# Reading a minibinder's interface with a DUF995 protein

The target is a DUF995 domain-containing protein from Rhodobacterales: MAAILPTTIQAQATCAERSMVVEKLEGRYGEVFAGGGLQNSSSVFEVWFSEEKGTWTILMTRPNGMSCIMASGTNWHEAGPALKTPAGIKS

The starting design is a helical minibinder of 93 residues: SLKDLLLSVIKYMKANAAKFLEGSPDNLRAILAAFDALQSTLENNPNLSMEELLKIKQKLTVEMDLVAAAAKDKKETQKIVDEIIARVDKAAQ

Folding the sequences together gives this model.
């Protein structure tokens, strides 16, 4: 078992067609694509986030067009200018 | 209370997940594990803050949308999920 966490092994991720997943991210969550990286020759990890809502989502997308949500959360914080605030947990 | 509503929603979703995800055994297994984890967090931590409850609400909302996206009857399941999310969001205000 690659990661011995109760619910986060790759075989337990819920997956759907990428177009369906993206429709939810852009619609209900107001998230935009921030970037991605090739994990290996067949898998791309994608980062999505909402500056306004502070939500974020990590997708793994396979060549067959299926995307699995690997992680999601709140309190997204982008690296910015040198200024950070003590209330950064909200930004 | 928001905690009680979240638990009721999780139990409803678990009870109906096999119907929603008929024909998708891998997704059913994954979603039941995700709901179990959220339920355990709520039941085993009686003094969760509102901030922590809102994080659980957000994760539950994401998981329900995934159920609809992977569902056998996507349109009907999404309609049910949308209604539940609207009620949960109202309770969290």
């Amino acid at each position: 078992m690659a990661a011995i966490l109760p619910t986060t092994i790759q075989a337990q991720a819920t997956c759907a067609e990428r177009s369906m997943v993206v429709e939810k991210l852009e619609g209900r969550y107001g998230e935009v694509f921030a970037g991605g990286g090739l994990q290996n020759s067949s898998s791309v990890f994608e980062v999505w986030f909402s500056e306004e809502k502070g939500t974020w989502t990590i997708l793994m997308t396979r060549p067959n067009g299926m995307s699995c949500i690997m992680a999601s959360g709140t309190n997204w914080h982008e690296a910015g200018p040198a200024l950070k605030t003590p209330a950064g947990i909200k930004s | 209370s928001l905690k009680d509503l979240l638990l009721s929603v999780i139990k409803y979703m678990k009870a109906n997940a096999a119907k929603f995800l008929e024909g998708s055994p891998d997704n059913l297994r994954a979603i039941l594990a995700a709901f179990d984890a959220l339920q355990s967090t709520l039941e085993n931590n009686p003094n969760l803050s509102m901030e922590e409850l809102l994080k659980i609400k957000q994760k539950l909302t994401v998981e329900m949308d995934l159920v609809a996206a992977a569902a056998k009857d996507k349109k009907e399941t999404q309609k049910i999920v949308d209604e539940i999310i609207a009620r949960v969001d109202k309770a969290a205000q």

The site runs from a loop and strand at target Gln12 to Ala16, across a helix bearing Met20, Lys24, Arg28 and Tyr29, to the strands and loop around Thr55, Ile69 and Thr74. The binder's second helix meets the first of these stretches, its third crosses the middle, and its fourth flanks the target helix.

Every structure and binding effect here is a computed estimate, not a measurement. Each trial makes replacements in the baseline, the best binder so far, and is judged against it.

## Across the site, from Cys15 to the target helix

Does p.Asn27His with p.Ala69Ser help, hurt or do nothing? Binder Asn27 rests on target Thr14 and hydrogen-bonds to the Cys15 backbone, while binder Ala69 grazes target Ala16 and Met20. The pair is predicted to hurt badly. No reliable binding pose emerges. Histidine may be unable to reproduce the backbone bond, but either replacement could be responsible.

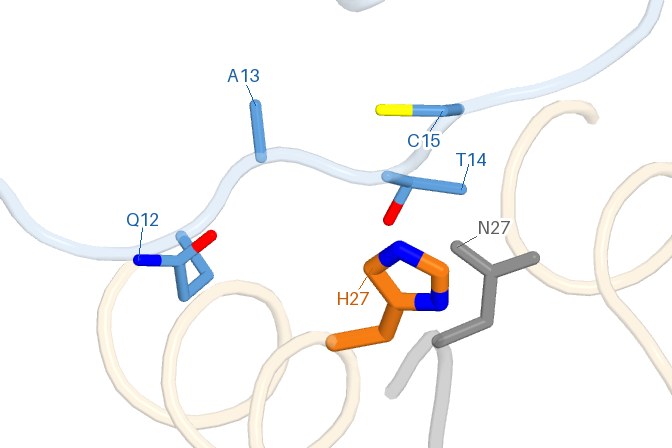
p.Asn27His beside target Gln12 to Cys15, with the old side chain gray, the new one orange and target residues blue. The close-ups each come from a single predicted structure, whose polar contacts are dashed; the text follows the consensus of the predictions, so the two can differ.

How would affinity compare with only p.Asp82Thr, at a binder aspartate that forms a salt bridge with target Arg28? Predicted affinity is far lower, and the binder's placement becomes uncertain. Threonine is uncharged, so losing the attraction to arginine is the likely cause.

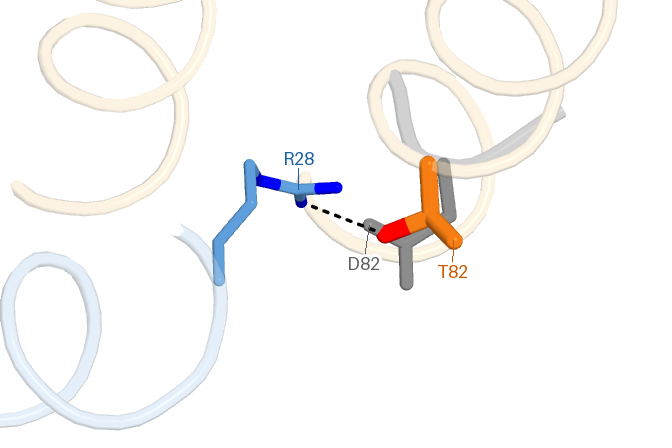
p.Asp82Thr opposite target Arg28.

Is p.Val62Leu with p.Leu66Lys favourable? Binder Val62 meets target Tyr29 through packing and a backbone hydrogen bond, and binder Leu66 lies against target Thr14 and Ile69. The prediction is strongly unfavourable, with no dependable complex to inspect. Placing a charge against isoleucine could be costly, though the larger side chain at position 62 may contribute.

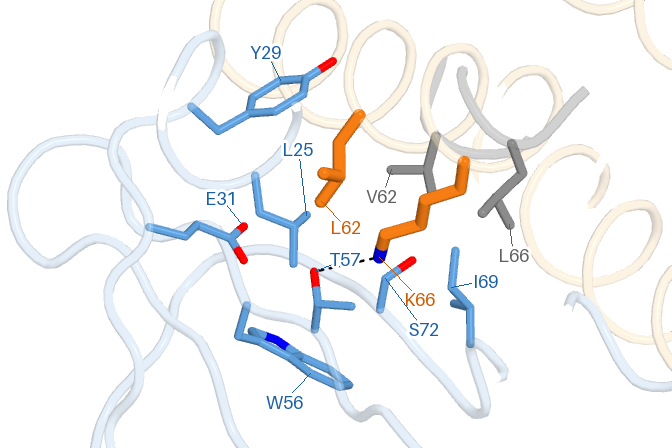
p.Val62Leu and p.Leu66Lys with target Leu25, Tyr29, Ile69 and their neighbours.

Is p.Gln58His worth synthesizing for tighter binding? Binder Gln58 sits among target Tyr29, Thr55 and Thr74. Very likely: predicted binding improves greatly, and this variant becomes the baseline. His58 keeps those neighbours, reaches target Gly73 and hydrogen-bonds to its backbone. The rigid ring probably fills the space while holding a polar nitrogen in position.

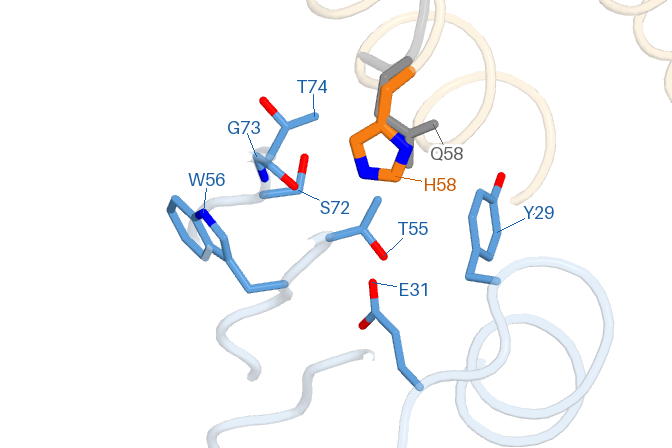
p.Gln58His among target Tyr29, Thr55, Gly73 and Thr74.

## The rim of the interface

Does p.Ala30His with p.Lys74Ile help or hurt? Binder Ala30 contacts target Gln12 and Ala13, and binder Lys74 leans on target Met20. The pair hurts predicted binding. His30 adds a hydrogen bond to the target Ala13 backbone, and Ile74 still meets the methionine, so the contacts do not explain the decline.

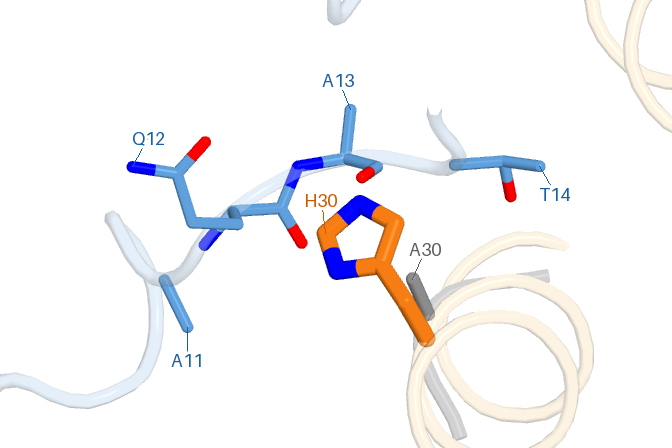
p.Ala30His beside target Ala11 to Thr14.

Suppose the binder carries p.Lys59His and p.Lys74Val: what happens to affinity? The first lysine just brushes target Ser72, while the second rests on target Met20. Modelled affinity falls below the baseline's, although both contacts persist. Valine and isoleucine branch near the backbone and suit helices less well than lysine, which might link this result to the previous one, but neither is tested alone.

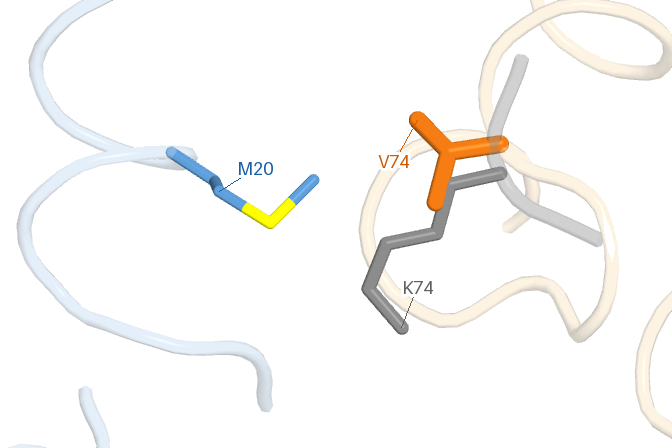
p.Lys74Val next to target Met20.

Is p.Asn27Gln with p.Lys55Glu favourable or unfavourable? Binder Asn27 engages target Thr14 and the Cys15 backbone, and binder Lys55 lies against target Thr74. The pair is computed to be unfavourable. Gln27 keeps the backbone bond but loses the packing. Glu55 hydrogen-bonds to the side chain and backbone of target Thr74, while binder Glu51 and Lys59 gain bonds to target Asn75 and the Ser72 backbone, respectively. A poorer fit of the longer glutamine, or the charge reversal, may outweigh these additions.

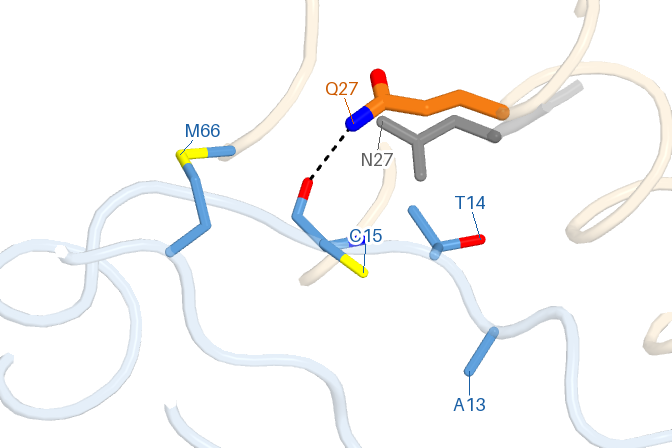
p.Asn27Gln near target Ala13, Thr14, Cys15 and Met66.

Would p.Ala30Gly with p.Asp82Ser be worth making? Binder Ala30 touches target Gln12 and Ala13, and binder Asp82 pairs with target Arg28. No, it is expected to bind worse. Gly30 only skims the loop, and Ser82 offers the arginine a hydrogen bond in place of a salt bridge. Both interactions look diminished, and glycine may also loosen its helix.

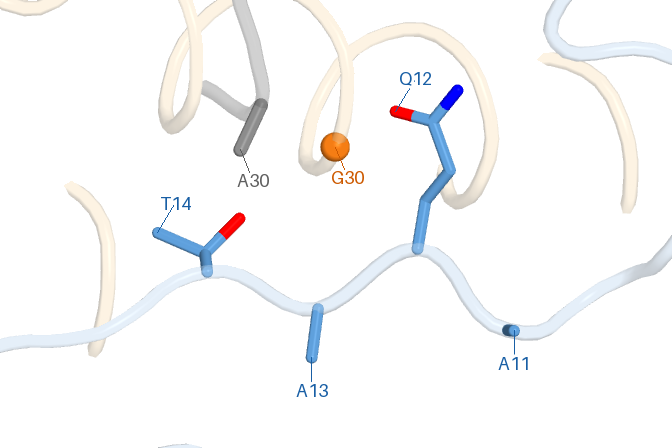
p.Ala30Gly alongside target Ala11 to Thr14.

## Facing the target helix

How does p.Asp65Phe with p.Ala70Glu rate? Binder Asp65 nestles among target Lys24, Arg28 and Tyr29, forming a salt bridge to the arginine and a hydrogen bond to the tyrosine. Binder Ala70 lightly touches target Cys15 and Ala16. The pair severely hurts predicted binding and leaves no trustworthy pose. Phenylalanine cannot supply aspartate's polar interactions, a plausible cause, though Glu70 might also crowd the strand.

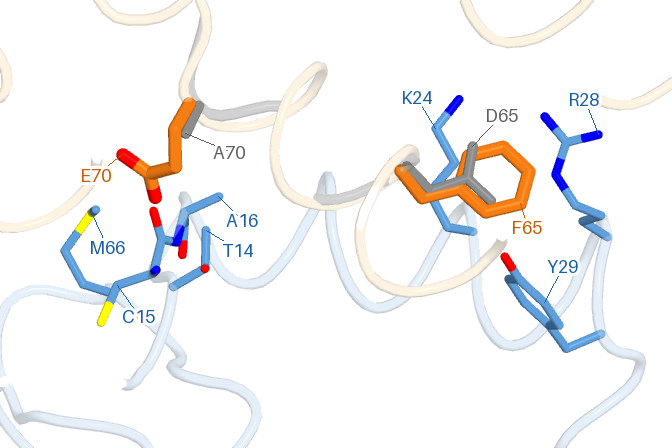
p.Asp65Phe and p.Ala70Glu laid onto the baseline's pose, near target Cys15, Ala16, Lys24, Arg28 and Tyr29.

How would affinity compare if p.Asp65Trp alone replaced that same partner of target Arg28 and Tyr29? It is predicted to be far lower, again without a convincing complex. This isolates binder position 65 and suggests that its positively charged surroundings need a compact acid rather than a large ring.

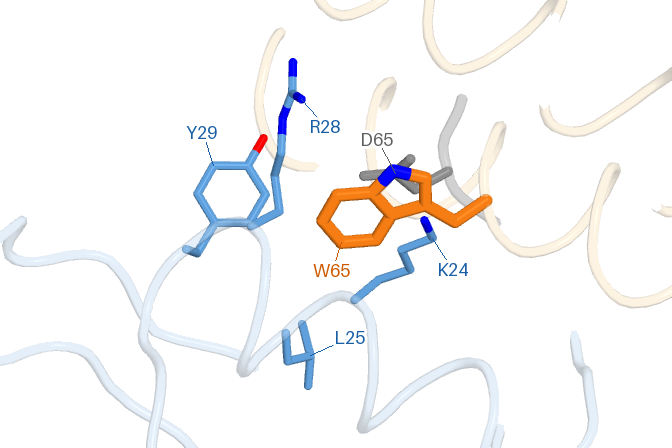
p.Asp65Trp with target Lys24, Leu25, Arg28 and Tyr29.

Is p.Val62Lys with p.Lys74His favourable? In this baseline, binder Val62 contacts target Tyr29, Ile69 and Ser72, and binder Lys74 contacts target Met20. The prediction looks neutral, so the baseline stays. Lys62 keeps target Tyr29 but trades its other packing for a salt bridge to target Glu31 and hydrogen bonds to Thr57 and the Trp56 backbone. Binder His74 still meets the methionine. The polar gains may merely offset lost packing and the cost of taking lysine out of water.

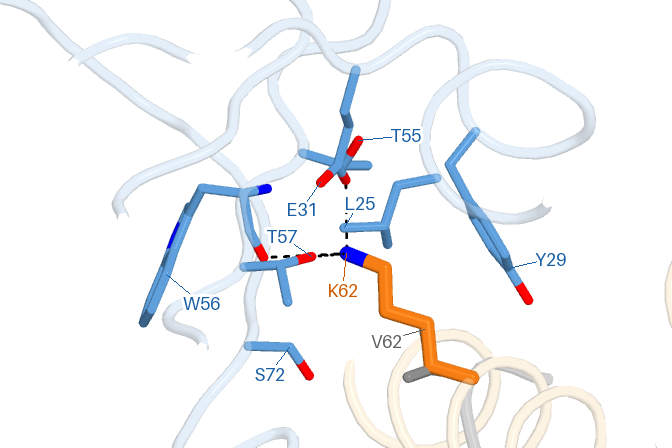
p.Val62Lys among target Tyr29, Glu31, Trp56 and Thr57.

Does p.Leu66Phe with p.Ala69Met merit synthesis? Binder Leu66 rests on target Thr14 and Ile69, and binder Ala69 now sits against target Met20. Probably yes: predicted binding improves, and both replacements join the baseline. Phe66 extends its contacts to target Val21, and Met69 to target Val21 and Lys24, although binder Ile31 eases away from target Thr14. Fuller coverage of this largely nonpolar patch is the likely benefit of the pair.

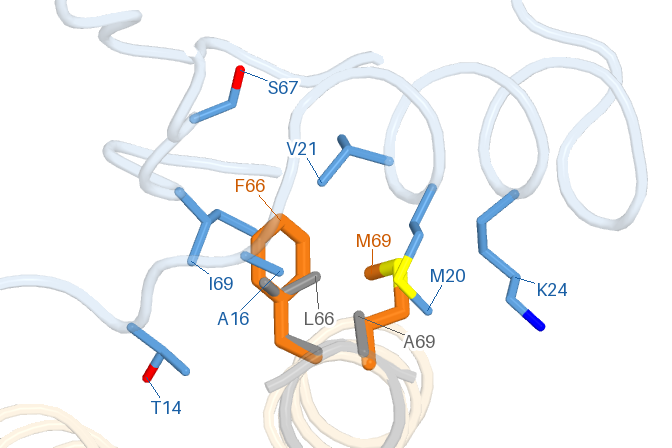
p.Leu66Phe and p.Ala69Met with target Thr14, Met20, Val21, Lys24 and Ile69.

## Along the target's strands and loops

Does p.Lys59Gly help or hurt, given that binder Lys59 only grazes target Ser72? It is predicted to be neutral and is not kept. Gly59 makes similarly faint contact, suggesting that the side chain contributes little in this baseline.

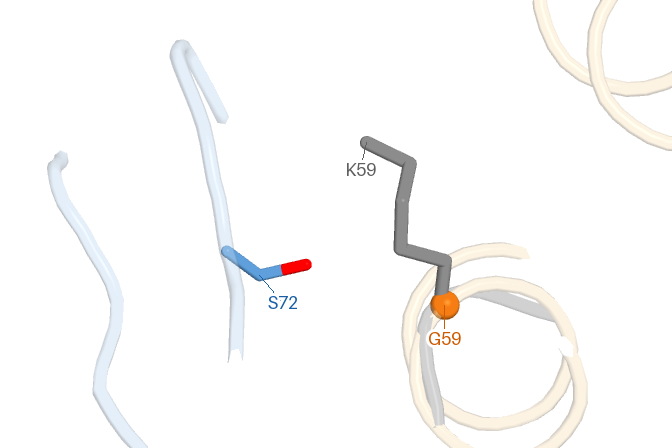
p.Lys59Gly beside target Ser72.

Imagine adding p.Ile31Tyr and p.Ala33His: where would affinity land? Binder Ile31 scarcely reaches target Thr14, and binder Ala33 has no consistent partner. Computed affinity is lower. Tyr31 settles against target Thr14, and His33 touches and hydrogen-bonds to target Gln12. Binder Glu63 also bonds to the threonine, but binder Asn27 loses its packing there. The added bulk may disturb the existing fit along this loop.

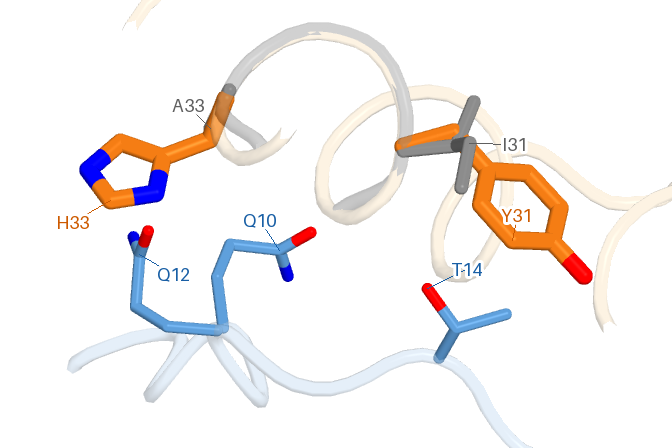
p.Ile31Tyr and p.Ala33His near target Gln10, Gln12 and Thr14.

Is p.Val62Trp with p.Glu63Asp favourable for binding? Binder Val62 sits among target Tyr29, Ile69 and Ser72, while binder Glu63 skims target Thr14 and Ile69. The prediction is unfavourable. Trp62 gains target Lys24 and Leu25 but leaves Ser72, and Asp63 makes no lasting contact. Binder Phe66 and Met69 reach target Cys15 and Ala16, yet binder Asn27 loses its packing and backbone bond, and binder Ala30 parts from target Ala13. Tryptophan may be tilting the second helix away from the target.

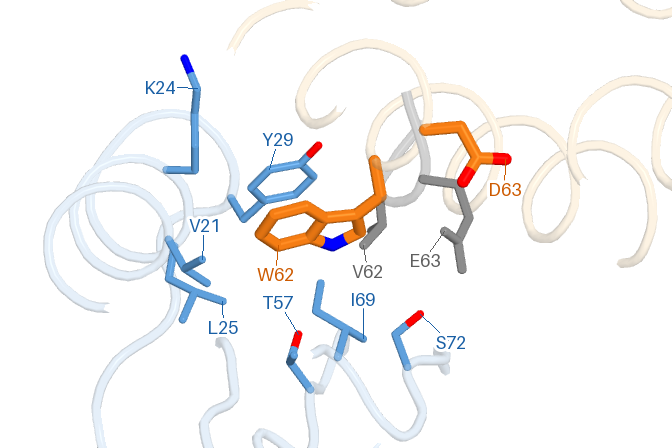
p.Val62Trp and p.Glu63Asp with target Lys24, Leu25, Tyr29, Ile69 and Ser72.

Is p.Ile31Ala with p.Lys55Asn worth making? Both old residues have only glancing contacts here, Ile31 with target Thr14 and Lys55 with target Thr74 and Asn75. Likely so: binding is predicted to tighten, and the pair enters the baseline.

Ala31 remains peripheral, while Asn55 hydrogen-bonds to the backbone and side chain of target Thr74. Binder Glu51 touches and bonds to target Asn75, and binder His58 reaches target Ser72. This polar network may help, but Glu55 makes similar bonds in a pair that fares worse, so neither replacement can take sole credit.

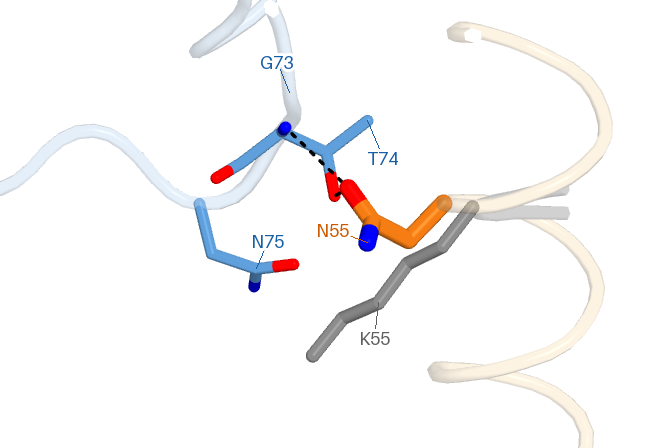
p.Lys55Asn beside target Gly73, Thr74 and Asn75.

Does p.Phe66Val help, hurt or change little? Binder Phe66 now covers target Thr14, Val21, Cys68 and Ile69. Predicted binding changes little, and phenylalanine stays. Val66 retains only target Thr14 and Ile69, and binder His58 loses its bond to target Gly73. The ring seems dispensable, hinting that Met69 matters more in their shared trial. His58's advantage may likewise involve more than that bond.

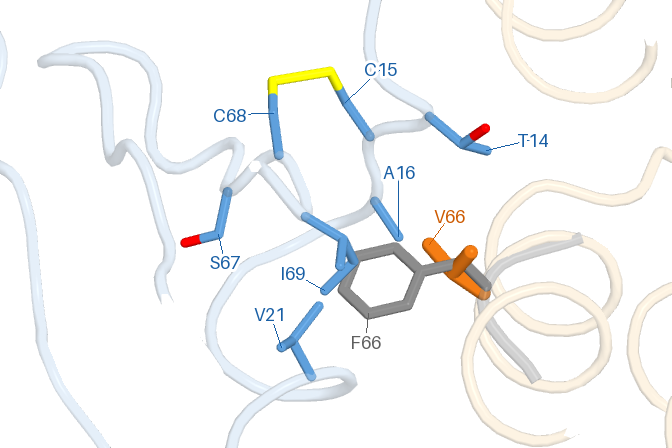
p.Phe66Val among target Thr14, Val21, Cys68 and Ile69.

How would a version with p.Glu22Pro and p.Glu63His compare? Binder Glu22 lies in a loop without a regular target partner, and binder Glu63 now hydrogen-bonds to target Thr14. Expected affinity is comparable, so neither replacement is kept. Pro22 stays unengaged, while His63 exchanges the hydrogen bond for contact with target Ile69, apparently an even trade.

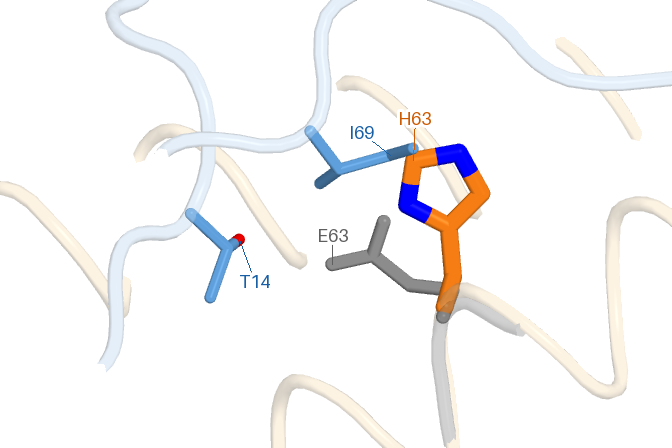
p.Glu63His near target Thr14 and Ile69.

## The whole interface

The best design carries p.Ile31Ala, p.Lys55Asn, p.Gln58His, p.Leu66Phe and p.Ala69Met. It is predicted to bind far better than the start, with a confidently modelled interface.

Its sequence is: SLKDLLLSVIKYMKANAAKFLEGSPDNLRAALAAFDALQSTLENNPNLSMEELLNIKHKLTVEMDFVAMAAKDKKETQKIVDEIIARVDKAAQ

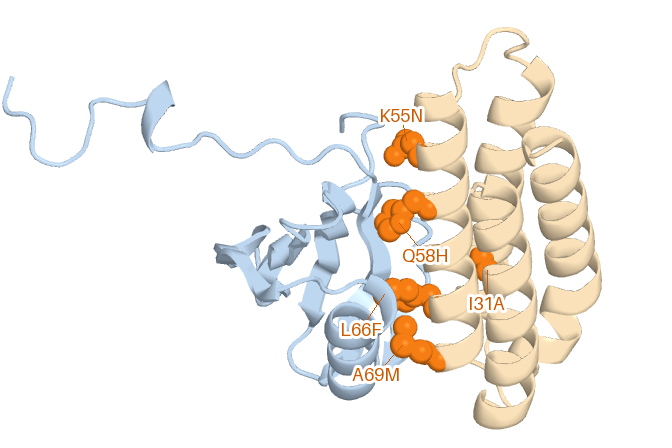
The final complex, with the target pale blue, the binder pale orange and side chains that differ from the start as orange spheres.

The predictions favour acids at binder positions 65 and 82, both facing target Arg28, with Asp65 also engaging target Lys24 and Tyr29. Histidine at binder position 58, between target Tyr29 and Gly73, gives the clearest individual gain. Nonpolar side chains suit binder positions 66 and 69: phenylalanine or valine at the first, and methionine reaching the target helix at the second.

On the less certain evidence of paired replacements, the predictions also favour asparagines at binder positions 27 and 55, bonding to the target backbone at Cys15 and Thr74, and alanines at binder positions 30 and 31. Valine at binder position 62 fits against target Tyr29, though lysine appears tolerable.

Above all, they argue against giving up either key aspartate. More tentatively, avoid charge at binder position 66, tryptophan at 62, valine or isoleucine at 74, and extra bulk along the second helix, where a new contact can come at the expense of an existing one.